# A nanobody against a DUF2019 domain-containing protein

The surface this nanobody covers on its target, a DUF2019 domain-containing protein, is mostly helical. It offers a stretch of aromatic and aliphatic side chains, with charged residues and short loops alongside. Every structure and outcome here comes from computation, and none from experiment.

The target sequence: MNPRIKEIWMESLKKIETAYRKFEEAAIKHAEATETGNYTQANKSYQVIAKSARYLKETNSIKQLSKLLDSESVGVRIWAATYLLPIFERNAMQILQSIASGNNIHSLTAKMTIDEWEKGTLIL

The starting nanobody: QVQLQESGGGLVQAGGSLRLSCTTSGFTSSDSVLSWFRQAPGEEREFVGAIRLSDGSTDYADSVKGRFTISRDNAKNTFYLQMNSLKTEDTAVYYCAKIVRVRGAPSSGHYPYWGQGTQVTVSS

Co-folded model of the target and the binder:
């Protein structure tokens, strides 16, 4: 393999890993901000989540989020499941339904996500 | 920014009734969900009930079904929690929440705006 091509591939893999980690970190912060009503932090965290997910989709790497479906963080589980609905619907829906069975703010968010997915109005 | 203000809390005897109000301000969309949560000392906030603005559908926690009713007055930007047949276990700080869709965001990007809370104390 051409050494220059190998360097380009390794740089691309580092960028994908960076997007994955930013997604995970921002999802944790988003859940914390949602619980405390910190709208500014929730919105900032959402922007990082969305940008990271866009990069992973554009690089055909969104399926890497499946490793996050069993995260200890409810925020990570919700966001990963949400973006995986188009390609891993059954697994993603099981996660969302498990969260939705609770009685907290994240349970309401999961119920709303499920409803939008079933109605075909979920915009990713 | 969305602003929320609860009122109507107080001390009431078991079996009694109380009506909470939540006045909202700021942007309101047909996708919004108006909700009540409550928090007893040492516990996490728990869902009480919600009304979806798009079609007026309601949902309630099993512990309050048949006793609590959510209603709204669009002319006053106010929604209500009518609490009947109150029990001592209903004692909590009650929070209203307005869950709005951020334009372009998926459902997990809905942002709850919380009020400051109003105390309800049910004495035996």

Residues are numbered sequentially along each chain, not by an antibody scheme, and belong to the binder unless assigned to the target.

At the start, CDR3 supplies most of the interface: P106 rests against target W79, Y111 lies along target Y39, and R101 pairs with target E116. From CDR2, R52 forms a salt bridge with target D115, while framework residues F37 and W114 meet target I105.

## Trial 1: Positions 101 and 110

We make R101->K and H110->Y in CDR3, and predicted affinity increases. Lysine preserves the salt bridge to target E116, while tyrosine settles against target M112, which histidine only brushes. Nearby, S107 and S108 gain hydrogen bonds. Better cover of the methionine may explain the gain, though neither substitution is tested alone. This variant becomes the current lead.

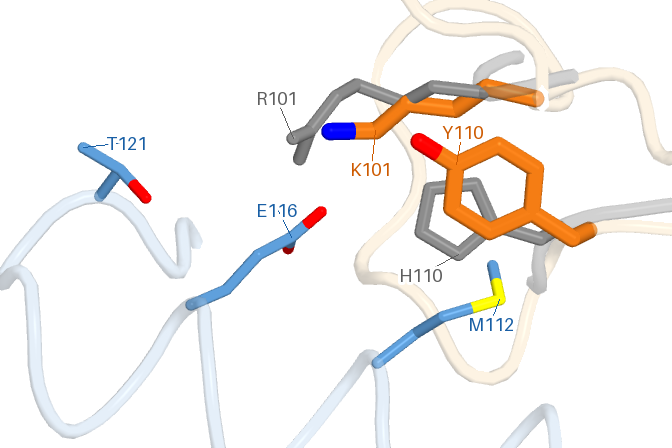
H110->Y and R101->K near target M112 and E116, with old side chains gray, new ones orange and target residues blue. Each close-up shows one of several predicted models, with close polar atoms joined by dashes; some don't hold up in repeat predictions, and the text doesn't count them.

## Trial 2: Positions 105 and 109

With A105->V and G109->D in CDR3, the modelled interaction gets much weaker. In the current lead, A105 touches target Y46, and G109 skims target H30 and W79. The variant cannot be placed reliably, so its contacts are unknown. Larger side chains may crowd these aromatic rings. We keep neither.

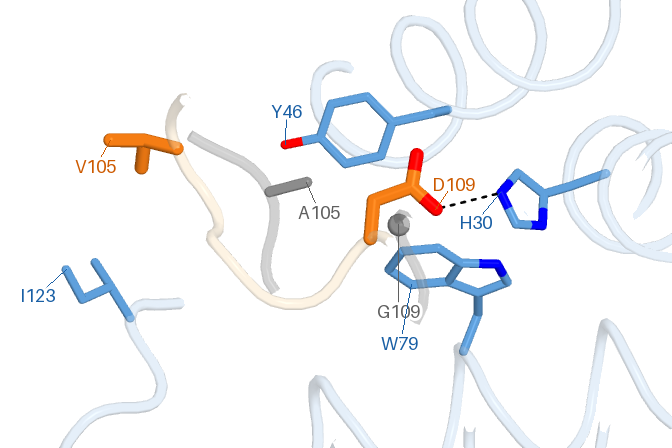
A105->V and G109->D, with target H30, Y46 and W79.

## Trial 3: Positions 108 and 109

Next come S108->D and G109->E, and predicted affinity decreases sharply. S108 normally lies against target W79 and hydrogen-bonds to target H30, T82 and T113. No dependable binding geometry emerges for the variant. Adjacent carboxylates would plausibly be costly to strip of water here, and the current lead stands.

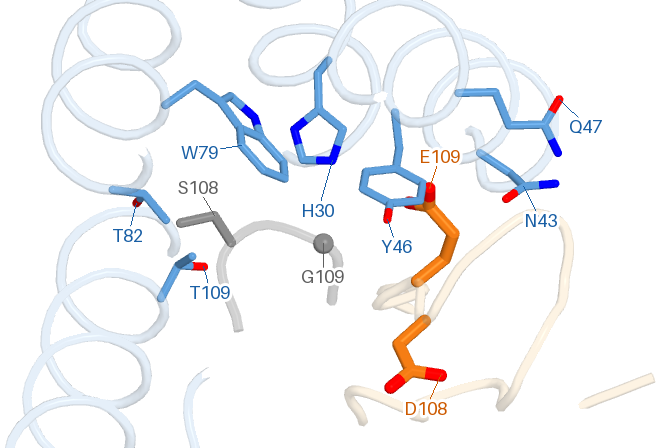
S108->D and G109->E laid onto the earlier design's pose, near target H30, W79 and T82.

## Trial 4: Positions 102, 108 and 112

Combining V102->P, S108->P and P112->A in CDR3 makes the modelled interaction much stronger. P108 exchanges serine's hydrogen bonds for close contact with target I78, W79, T82 and T113. P102 reaches target Y46, whereas valine only grazes target N43. A112 largely gives up proline's contact with target T34 and I105.

Elsewhere, W114 gains a hydrogen bond to the backbone of target E35, and some contact with target L108 and M112 is lost. The new prolines may stiffen the loop while supplying nonpolar surface, but the credit belongs to the set. All three enter the current lead.

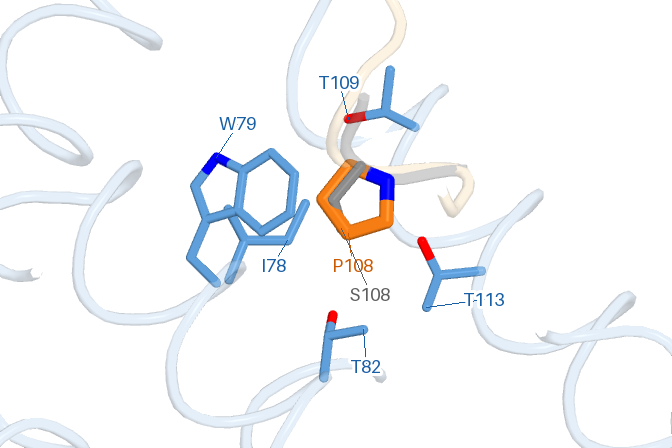
S108->P among target I78, W79, T82 and T113.

## Trial 5: Positions 106, 108 and 112

After P106->L, P108->L and A112->M, predicted affinity falls steeply. Both outgoing prolines rest on target W79, while A112 makes only light contact. The new arrangement is too uncertain to read, but lost rigidity and added bulk are reasonable suspects. We leave these behind.

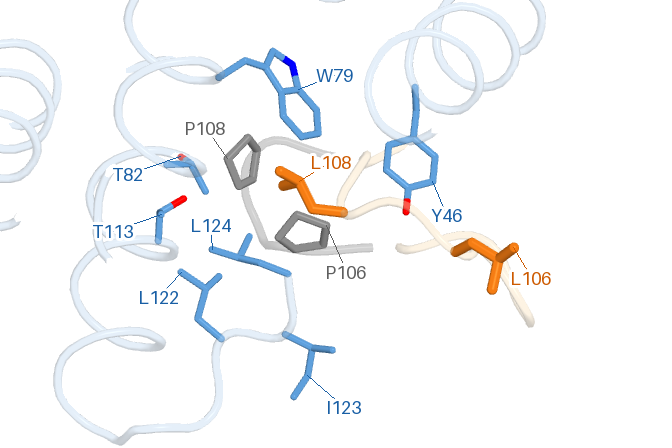
P106->L and P108->L superposed on the earlier design's pose, with target Y46, W79 and T82.

## Trial 6: Positions 53, 106 and 112

Here L53->W in CDR2 joins P106->F and A112->P, and the modelled interaction becomes far weaker. Position 53 has no lasting contact either way, and P112 recovers target T34 and I105. F106, however, meets target I123 instead of target Y46, W79 and L124, and its neighbours A105 and S107 lose contacts. The large ring may displace the loop. The current lead is unchanged.

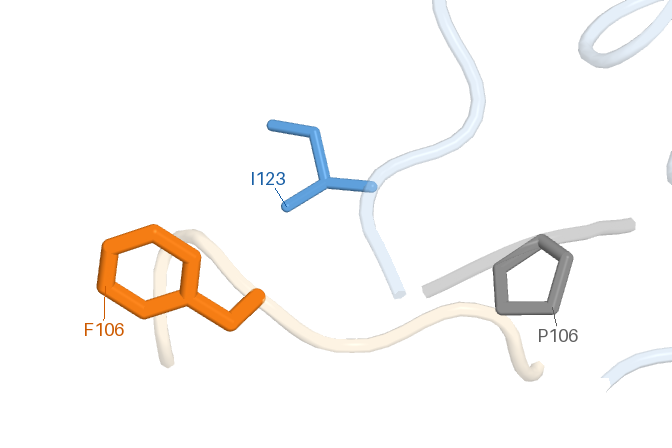
P106->F beside target I123, with the old binder laid onto the new pose.

## Trial 7: Positions 107 and 110

The pair S107->G and Y110->P brings a large decrease in predicted affinity. Serine lies against target M112 and T113 and hydrogen-bonds to target E116; glycine makes only glancing contacts. P110 gains a backbone hydrogen bond to target H30 but surrenders tyrosine's contact with target T109 and M112. P102, P106 and P108 lose contacts too, suggesting a wider disturbance of the loop. Neither substitution is kept.

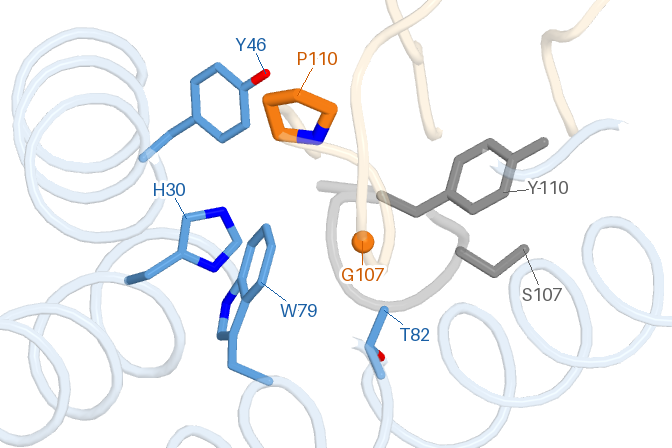
S107->G and Y110->P near target H30, W79 and T82, with the old binder laid onto the new pose.

## Trial 8: Positions 109 and 111

We try G109->P with Y111->G, and predicted affinity stays about the same. Removing the tyrosine sacrifices close contact with target Y39, A42 and N43, including a hydrogen bond to the asparagine. Meanwhile, position 109 goes from skimming the surface to engaging target M112, and F37 and I99 regain target L108. Gains and losses may cancel, and we retain the current lead.

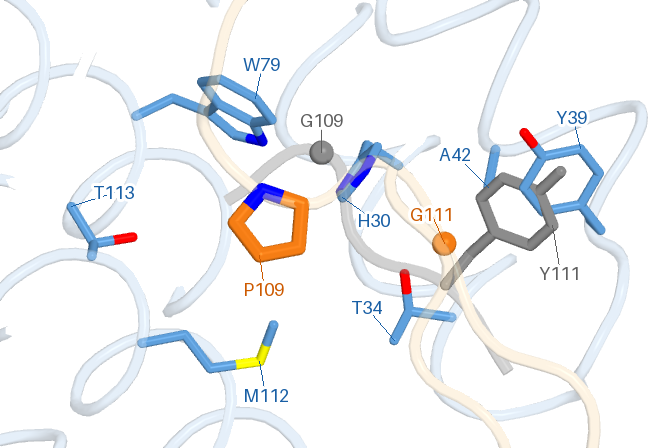
G109->P and Y111->G, with target Y39, A42 and M112.

## Trial 9: Positions 108 and 109

P108->D together with G109->T leaves the modelled interaction far weaker. Proline's seat against target I78 and W79 is largely nonpolar and probably suits a carboxylate poorly. Without a trustworthy placement, we cannot say what either new side chain does. Both are dropped.

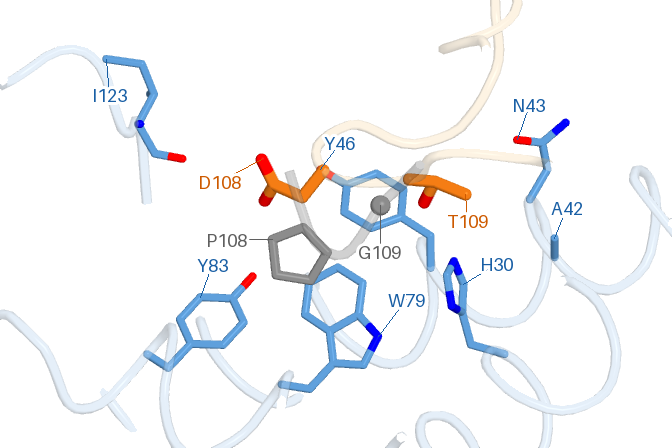
P108->D and G109->T laid onto the earlier design's pose, near target H30, Y46 and W79.

## Trial 10: Positions 101, 105 and 108

When we introduce K101->H, A105->V and P108->V, predicted affinity decreases greatly. K101 by now only brushes target E116, whereas A105 and P108 sit against target Y46 and W79 respectively. The variant's contacts are unresolved. Valine is nonpolar but lacks proline's backbone constraint, so shape may matter, although the other substitutions could be responsible. The current lead holds.

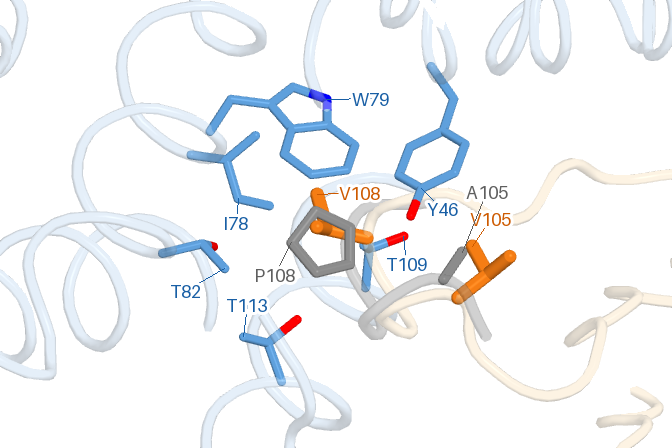
A105->V and P108->V, with target Y46, I78 and W79.

## Trial 11: Positions 99 and 101

With I99->L and K101->R in CDR3, the modelled interaction gets stronger. Leucine keeps isoleucine's contact with target I105 and adds target L108. Arginine turns a faint approach to target E116 into a salt bridge. V33 also picks up target M112, and A50 target L108. Different branching and longer reach may both help, and the pair joins the current lead.

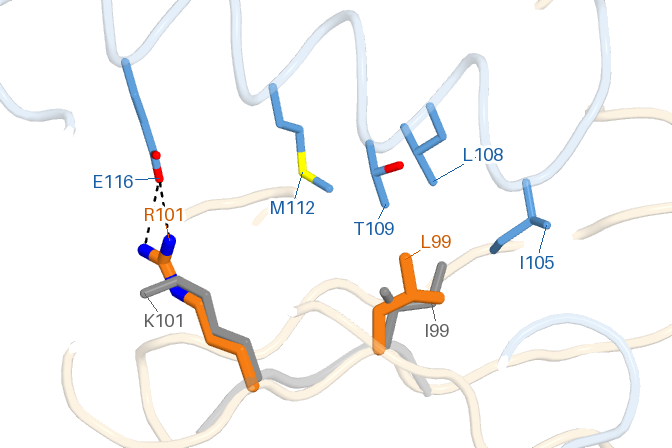
I99->L and K101->R, with target I105, L108 and E116.

## Trial 12: Positions 35 and 105

Now S35->M in CDR1 accompanies A105->V, and predicted affinity drops sharply. Methionine reaches target L108, which serine scarcely touches, and valine still meets target Y46. Despite gains at L99 and S107, F47 and A50 lose target L108, and R52 loses its salt bridge to target D115. Methionine may displace its neighbours, but A105->V also appears in earlier large losses, so the cause stays open. We adopt neither.

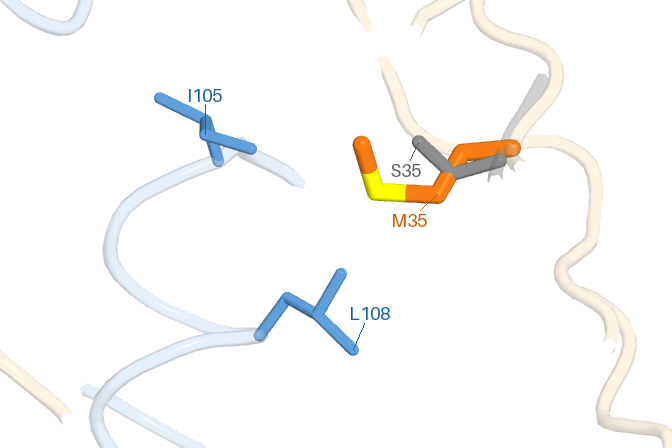
S35->M beside target I105 and L108.

## Trial 13: Positions 99, 101 and 110

L99->W, R101->K and Y110->L together weaken the modelled interaction. Tryptophan adds target T34 and T109 to leucine's contacts, and L110 retains target M112 while adding target T109. Yet the salt bridge to target E116 goes, F47 and A50 lose target L108, and F37 loses target N104. Extra local contact may come at the expense of the surrounding fit. The current lead remains.

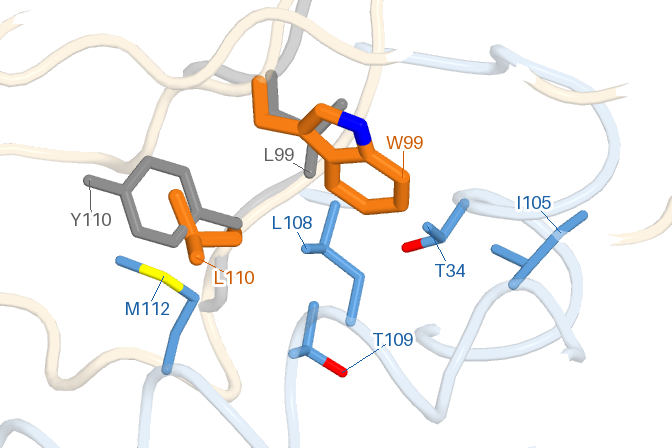
L99->W and Y110->L, with target T34, I105, L108 and M112.

## Trial 14: Positions 107 and 108

On making S107->P and P108->D, we see a steep decrease in predicted affinity. These remove the hydroxyl that bonds to target E116 and the ring that rests on target W79. No reliable complex is available to inspect, but either loss could plausibly unseat the loop. The variant is set aside.

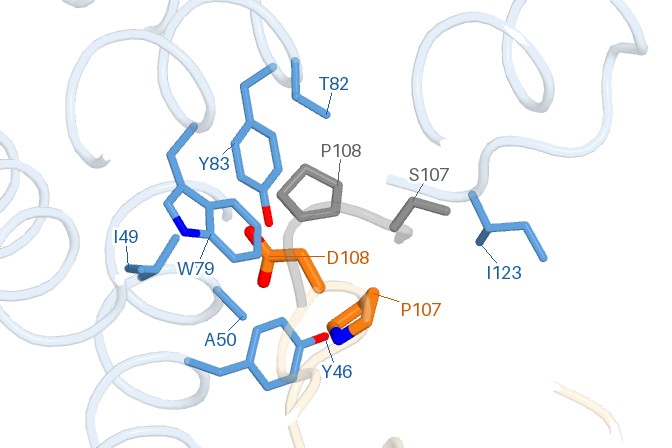
S107->P and P108->D superposed on the earlier design's pose, near target Y46, W79 and T82.

## Trial 15: Positions 110, 111 and 112

With Y110->H, Y111->L and A112->P, the modelled interaction gets weaker. H110 still meets target M112, and L111 preserves tyrosine's packing but cannot make its hydrogen bond to target N43. P112 closes on target T34, P108 gains a backbone hydrogen bond to target H30, and A50 loses target L108. These mixed changes give no clear explanation, especially as trial 8 removes Y111 without a net cost. None is carried forward.

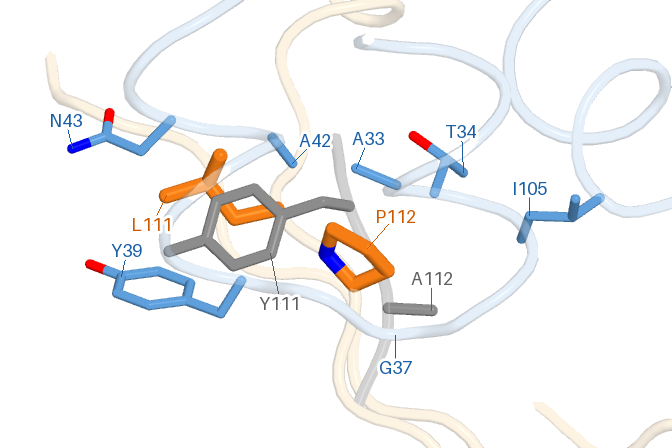
Y111->L and A112->P, with target T34, Y39, A42 and N43.

## The best design and what the predictions favor

The best design is that of trial 11, with far higher predicted affinity than the start. It differs by I99->L, V102->P, S108->P, H110->Y and P112->A; position 101 ends as it begins, with arginine.

Its sequence: QVQLQESGGGLVQAGGSLRLSCTTSGFTSSDSVLSWFRQAPGEEREFVGAIRLSDGSTDYADSVKGRFTISRDNAKNTFYLQMNSLKTEDTAVYYCAKLVRPRGAPSPGYYAYWGQGTQVTVSS

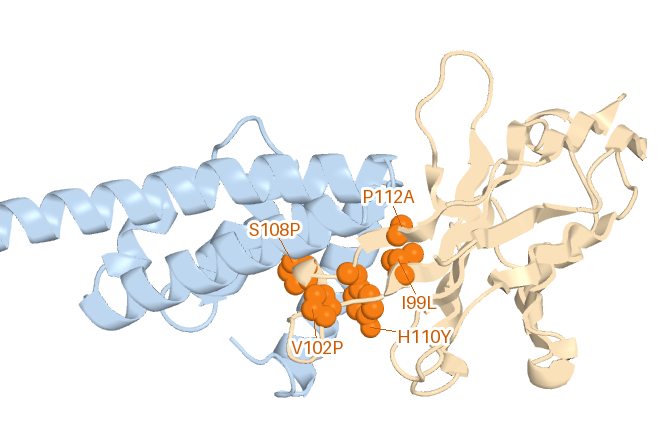
The whole final complex, with the target pale blue, the binder pale orange and side chains that differ from the start as orange spheres.

The predictions favor a compact, proline-rich CDR3 over the target's aromatic residues: P102 and a small A105 against target Y46, with P106 and P108 against target W79. Beside this patch they favor polar partners for the acidic residues, with S107 and R101 engaging target E116 and R52 pairing with target D115. Target I105, L108 and M112 suit nonpolar or aromatic cover from L99, Y110 and the framework rings. Y111 fits along target Y39, though it appears dispensable when position 109 is proline.

Because substitutions come in groups, these preferences are inferences. With that caution, the predictions argue against acidic residues at 108 or 109, replacing the prolines at 106 and 108, removing the serine at 107, and adding bulk at 35, 99 or 105.